# Mutating a nanobody against CzrA

The nanobody covers a mostly helical surface of CzrA, an HTH-type transcriptional repressor from Limosilactobacillus. Leucine, isoleucine, valine and methionine make up much of this patch, interspersed with polar and charged side chains. No binding has been measured, and every structure and outcome here is a computed prediction.

Target sequence: MLSNEKRIRILYLLENHSFNVSELSEQLELPQPSVSHQLALLRQYQLVQAHRDGKQIFYTLDDPHIIEVLNDMLAHVQHTMNHRDHWNHQI

Starting nanobody: QVQLVESGGGLVQPGGSLRLSCAASRSISSFFLVGWYRQAPGKERESVASHIQIFGPFYADSVKGRFTISRDNAKNTVYLQMNSLKPEDTAVYYCTTYSRREGSYSWGQGTQVTVSS

Modelled complex:
């Protein structure tokens, strides 16, 4: 099962880019079935959109504004840890 | 607009416990964020504990292991169990929701928590 941090990292990766499952799996260093399962949940809750481009499906955020909400929440959570780059590191 | 009413604050000695409740005027299961923020005098408001939709709970490092957020969707109520309270936890605690549909936060009036000998 993915940690809450890795599940949210999918949203941050999609902030300025579209990715297919293979690309997300590489960035997250996670098996494709695990990433695909999370994308299905995120799509069900309308947090991401799936787009067909020929034979491939790529994903984007449904509403990039949620990143500002997550940043506000995490900024106050992580201020004592000082490791905001935790979300920006490629694991 | 959702209305949020906090209760359960009060005066407690260090090491004590309190349980905060937040009653919402409508369903809380669809909000992107449901949680607790706090503000001490002279400080900025800070996130304490939040439940992010399907991702589950997140806690400030200063309260992790001592505070627990939970919710009862049938009662439209969010809880904050606060254990091992410290003077540094003294603040007004606010219940909040973030609605993606409205693109905005809703806030309760706040409940005072004071941890003092």
């Amino acid at each position: 099962m993915l940690s809450n941090e890795k599940r949210i990292r999918i949203l941050y990766l999609l902030e300025n880019h579209s990715f297919n499952v293979s690309e997300l799996s590489e960035q997250l260093e996670l098996p494709q079935p695990s990433v695909s399962h999370q994308l299905a949940l995120l799509r069900q809750y309308q947090l991401v959109q799936a787009h067909r481009d020929g034979k491939q499906i790529f994903y984007t955020l449904d509403d990039p504004h949620i990143i500002e909400v997550l940043n506000d929440m995490l900024a106050h959570v992580q201020h004592t840890m000082n490791h905001r780059d935790h979300w920006n590191h490629q694991i | 607009q959702v209305q949020l009413v906090e209760s359960g604050g009060g005066l407690v000695q260090p090491g004590g416990s309190l349980r905060l409740s937040c009653a919402a005027s409508r369903s809380i299961s669809s909000f992107f964020l449901v949680g607790w923020y706090r503000q001490a005098p002279g400080k900025e408001r800070e996130s304490v504990a939040s439940h992010i939709q399907i991702f589950g709970p997140f806690y400030a490092d200063s309260v992790k292991g001592r505070f627990t957020i939970s919710r009862d969707n049938a009662k439209n109520t969010v809880y904050l169990q606060m254990n091992s309270l410290k003077p540094e936890d003294t603040a007004v605690y606010y219940c909040t929701t973030y609605s993606r549909r409205e693109g905005s936060y809703s806030w309760g009036q706040g409940t005072q928590v004071t941890v003092s000998s």

Numbering runs sequentially along each chain, without an antibody scheme. Each mutant is built on the working design, the best so far, which is initially the starting nanobody.

## 1. S50->A + R100->G

In the nanobody, S50 of CDR2 rests on target M73. R100 of CDR3 hydrogen-bonds to the backbone of target Y45 and Q46, lies against L47 and I66, and forms a salt bridge with D62. Here the pair lowers predicted binding.

A50 keeps its contact, but G100 only grazes target D63. Losing arginine's reach and charge is the likelier cost.

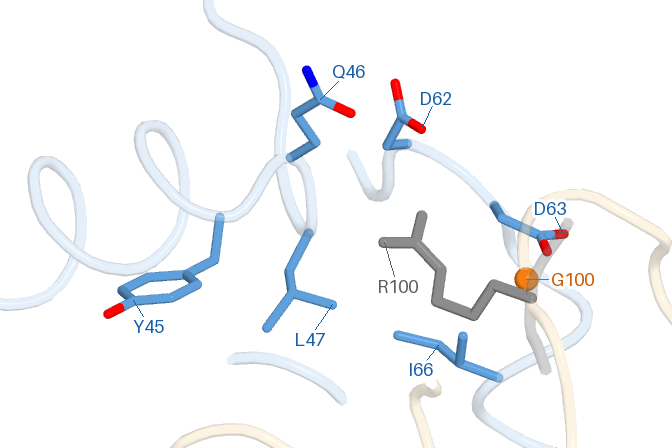
R100->G near target Y45, Q46 and D62, with the old side chain gray, the new orange and target residues blue. These views use one predicted model apiece and draw its polar contacts as dashes; a bond that most other predictions lack is treated as absent in the text.

## 2. F31->L + Q53->M

F31 in CDR1 has no steady partner, while Q53 in CDR2 leans on target Y45. This mutant, set against the working design, is a weaker binder in the model.

M53 adds target L47, but nanobody F32 loses target I66 and framework hydrogen bonds change. The extra hydrophobic contact may unsettle the fit elsewhere.

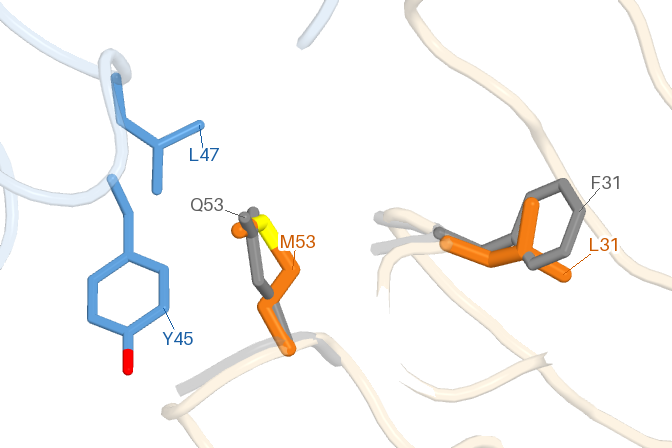
Q53->M and F31->L with target Y45 and L47.

## 3. Q53->R + R100->L

Q53 and R100 both meet target Y45, and R100 also pairs with target D62. Per the model, binding moves sharply downward.

No reliable pose emerges. Leucine cannot make arginine's polar bonds, and an arginine at 53 apparently does not compensate.

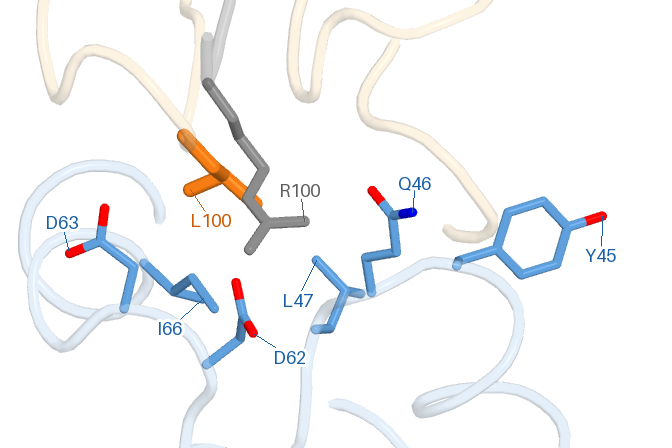
R100->L beside target Y45, Q46 and D62.

## 4. F32->N + P57->H

F32 in CDR1 sits among target L47, I66, V69 and L70, and P57 in CDR2 makes a backbone hydrogen bond to target N4. Here the mutations greatly reduce predicted binding.

The model cannot place the nanobody with confidence. Asparagine probably suits that hydrophobic site poorly, though removing proline could also loosen CDR2.

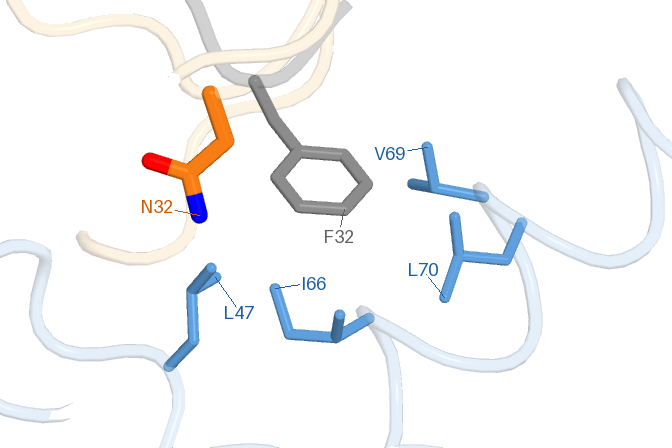
F32->N among target L47, I66, V69 and L70.

## 5. F32->L + F55->M

F32 occupies that same hydrophobic site, while F55 in CDR2 contacts target R7, I8, L11, L42 and L47. This mutant is a stronger predicted binder and becomes the working design.

L32 retains target I66 and V69. M55 keeps a backbone hydrogen bond to target N4 and nestles against I8, L11, L47 and L70, while nanobody I54 gains packing against target R7 and L47. Flexible methionine may let the loop settle better, but neither mutation is tested alone.

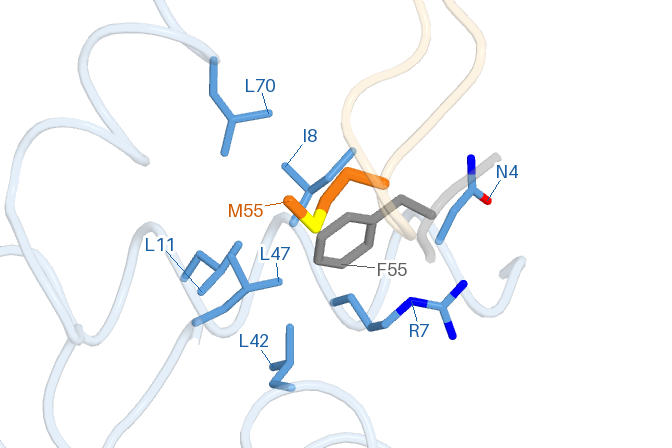
F55->M with target N4, I8, L11, L47 and L70.

## 6. I52->V + Q53->M

I52 in CDR2 lies on target L70 and M73, and Q53 now only brushes target Y45 and L47. Computed binding moves downward relative to the working design.

V52 trades target L70 for V69, and M53 presses on target Y45 and L47. Nanobody M55 loses its hydrogen bond to target N4, suggesting that the loop sits less well.

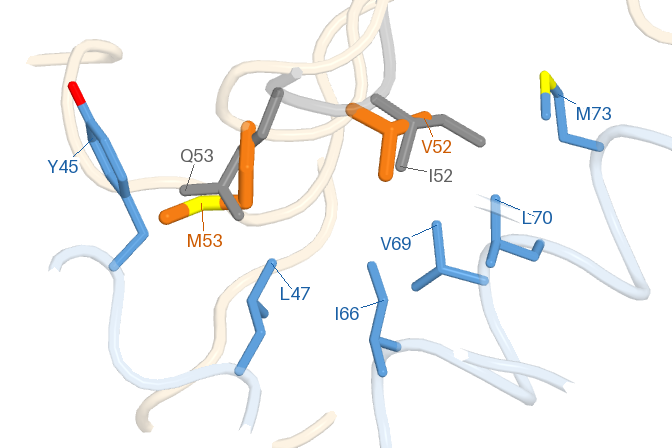
I52->V and Q53->M with target Y45, L47, V69, L70 and M73.

## 7. F58->Q + G103->D

F58 in CDR2 spans target I8, M73 and L74, whereas G103 in CDR3 makes no lasting contact. Here the pair cuts predicted binding steeply.

There is no trustworthy pose to inspect. Glutamine would cover those nonpolar residues poorly, and replacing glycine might strain CDR3.

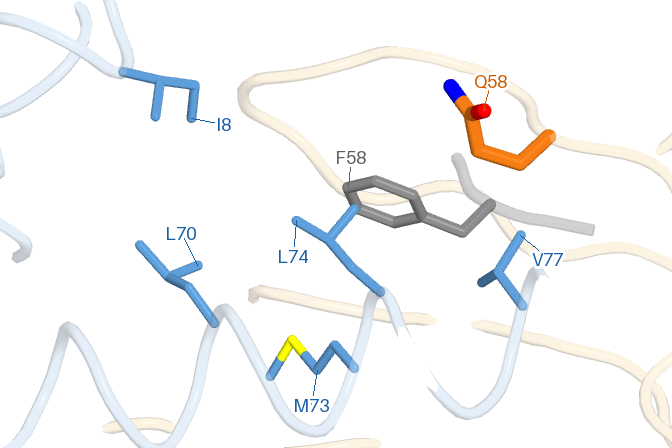
F58->Q near target I8, M73 and L74.

## 8. I52->P + Y98->T

I52 contacts target L70 and M73, and Y98 in CDR3 lies against target H65 and V69. The mutant is expected to be a far weaker binder than the working design.

Its placement is uncertain. Proline may distort the CDR2 backbone, and threonine offers much less surface than an aromatic ring.

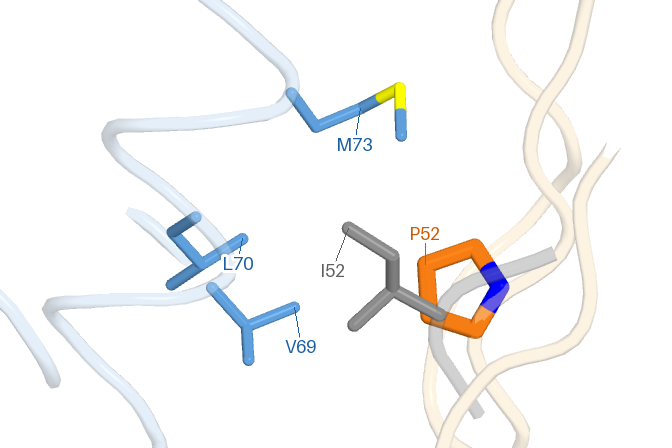
I52->P beside target V69, L70 and M73.

## 9. L32->F + Y98->F

L32 touches target I66 and V69, and Y98 touches target H65 and V69. Per the model, binding moves upward. This becomes the working design, with F32 restored and M55 and F98 carried forward.

F32 regains target L47, although nanobody M55 lets go of it, and Q53 returns to target Y45. F98 keeps tyrosine's partners, so the hydroxyl looks dispensable. Fuller packing at 32, a less polar ring at 98, or both could explain the gain.

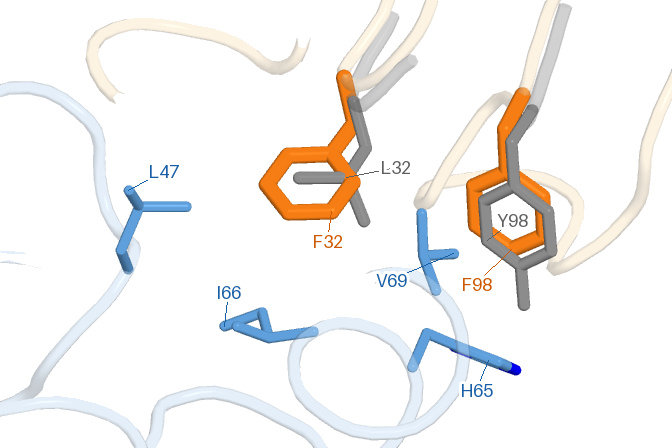
L32->F and Y98->F with target L47, H65, I66 and V69.

## 10. F32->L + Q53->M

F32 now covers target L47, I66 and V69, with Q53 on target Y45. Here the mutations lower modelled binding substantially.

L32 exchanges target L47 for H65, and M53 moves onto target L47. Nanobody I54 loses target L42 and L47, and the bond from M55 to target N4 disappears. Since L32 was tolerated in mutant 5, suspicion falls mainly on M53 displacing its neighbours.

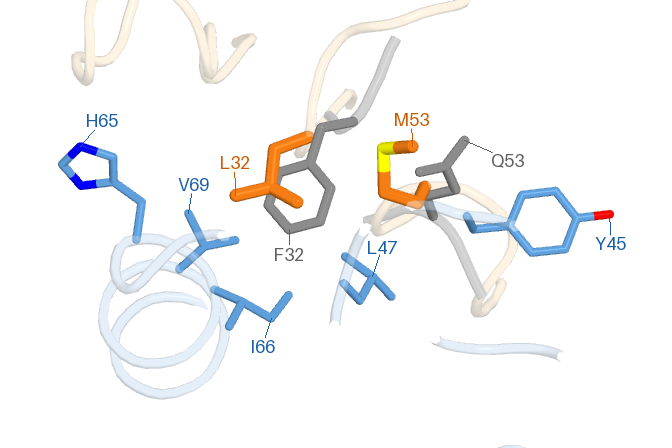
F32->L and Q53->M with target Y45, L47, H65, I66 and V69.

## 11. F58->W + R100->L

F58 rests on target I8, M73 and L74. R100 now forms salt bridges with target D62 and D63, bonds to the Q46 backbone and touches I66. Set against the working design, this is a much weaker predicted binder.

No convincing pose is found. Leucine cannot satisfy the aspartates, and tryptophan may be too bulky for its site.

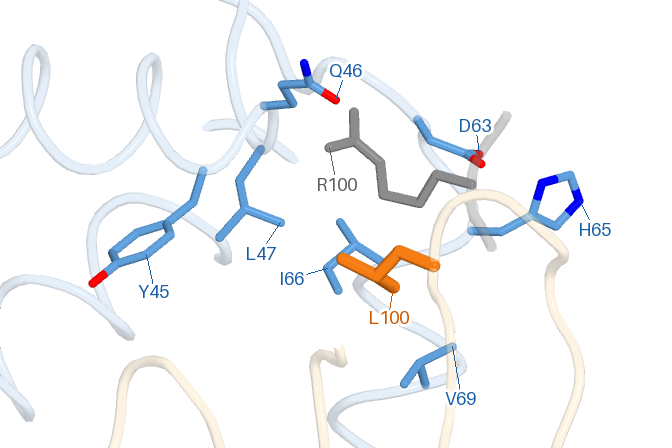
R100->L near target Q46, D63 and I66.

## 12. Y59->H + R100->S

Y59 in CDR2 just skims target V77, while R100 engages the target's two aspartates. In the model, binding falls a long way.

H59 remains peripheral, and S100 scarcely reaches target D63 and I66. The lost salt bridges and hydrogen bond are the probable cause, as serine is polar but short and uncharged.

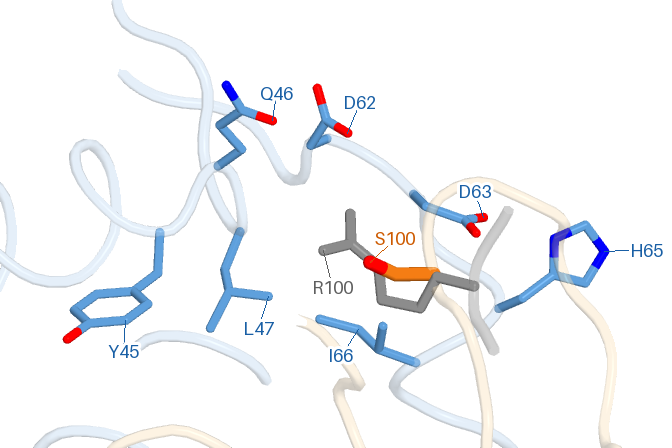
R100->S with target Q46, D62, D63 and I66.

## 13. I54->L + Y59->L

I54 in CDR2 contacts target R7, L41, L42, Y45 and L47, and Y59 grazes target V77. Here predicted binding holds about steady, and the working design is unchanged.

L54 keeps a backbone hydrogen bond to target R7 and all the packing except L47, while L59 stays marginal. A similarly sized aliphatic side chain seems sufficient at 54.

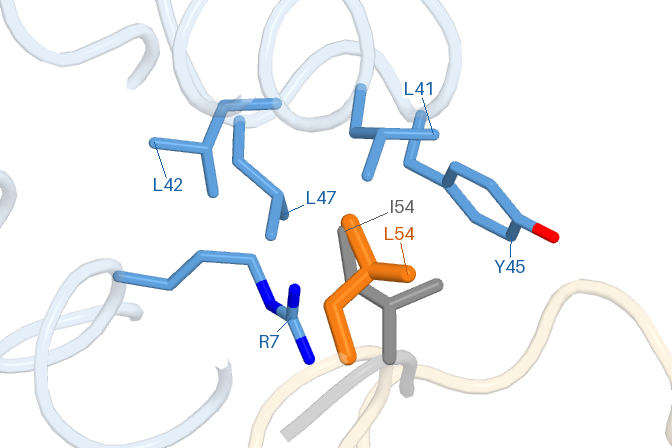
I54->L among target R7, L41, L42, Y45 and L47.

## 14. I52->M + Q53->N

I52 rests on target M73 and Q53 on target Y45. This mutant is computed to be a far weaker binder.

M52 adds target V69 and L70, and N53 switches to target L47. As in mutant 10, nanobody I54 loses packing and M55 loses its bond to target N4. The new contacts appear to come at the expense of more valuable ones.

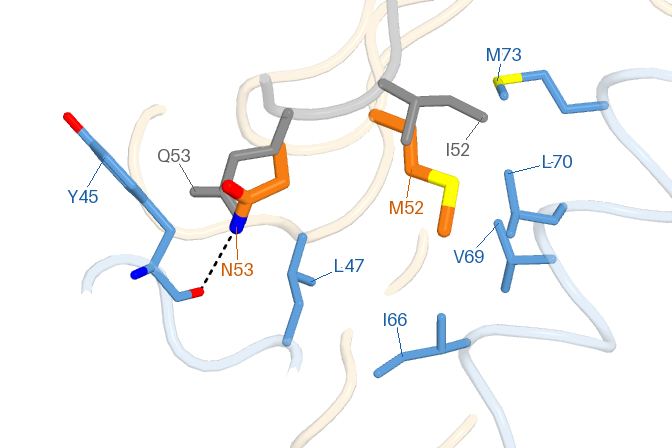
I52->M and Q53->N with target Y45, L47, V69, L70 and M73.

## 15. Y59->L + Y105->D

Y59 lightly touches target V77, and Y105 in CDR3 brushes target V69 and D72. Per the model, binding drops steeply.

The pose is unresolved, and such faint contacts do not explain the loss. L59 was tolerated in mutant 13, which points to D105, perhaps through repulsion from target D72 or a change in CDR3 shape.

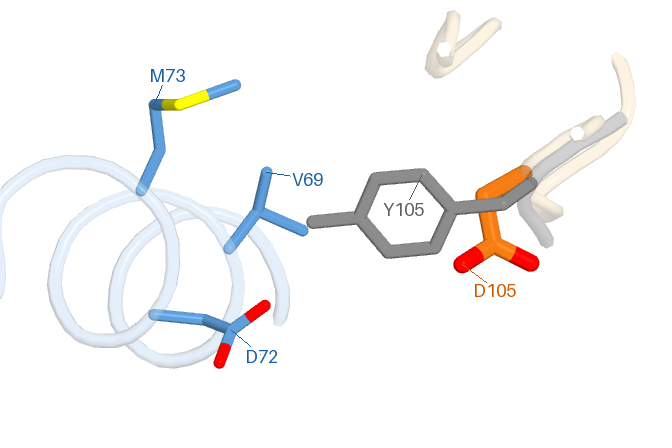
Y105->D near target V69, D72 and M73.

## 16. F32->W + G56->D

F32 sits against target L47, I66 and V69, and G56 in CDR2 hardly reaches target N4. Here the pair greatly weakens predicted binding.

The nanobody shifts, with W32 bonding to the backbone of target Q46 and leaving V69. D56 takes up a backbone hydrogen bond to target N4, while nanobody M55 and R100 lose their bonds to target N4 and Q46, respectively. Either the larger ring or the loss of glycine could force this rearrangement.

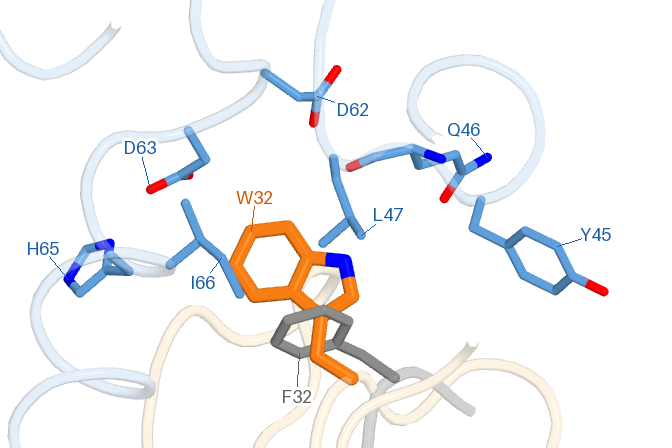
F32->W with target Q46, L47, D63, H65 and I66.

## What CzrA wants from a binder

The best design is mutant 9, which differs from the start by F55->M + Y98->F. It is predicted to bind better than the start, with moderate confidence in the modelled interface.

Final sequence: QVQLVESGGGLVQPGGSLRLSCAASRSISSFFLVGWYRQAPGKERESVASHIQIMGPFYADSVKGRFTISRDNAKNTVYLQMNSLKPEDTAVYYCTTFSRREGSYSWGQGTQVTVSS

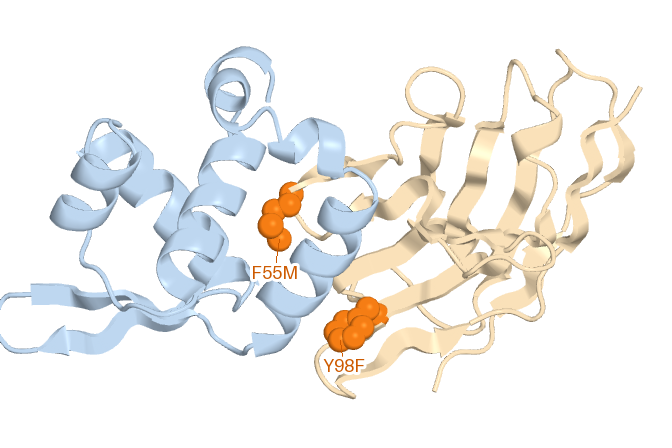
The final complex, with CzrA pale blue, the nanobody pale orange, and its M55 and F98 side chains as orange spheres.

The predictions favor a largely hydrophobic CDR2, with I52 on target M73, isoleucine or leucine at 54, M55 against target I8, L11 and L70, and F58 across target I8, M73 and L74. Backbone hydrogen bonds from nanobody positions 54 and 55 to target R7 and N4 appear to seat this loop. Alongside it, the model prefers phenylalanines at 32 and 98 around target V69, and a long, positive arginine at 100 reaching target D62 and D63.

Because the mutations come in pairs, single-residue preferences remain inferences. Still, the predictions favor keeping nanobody Q53 and R100 and avoiding polar replacements for the rings at 32, 58 and 98, tryptophan at 32 or 58, and aspartate at 56, 103 or 105. They also argue against adding contacts that pull CDR2 away from those it already makes.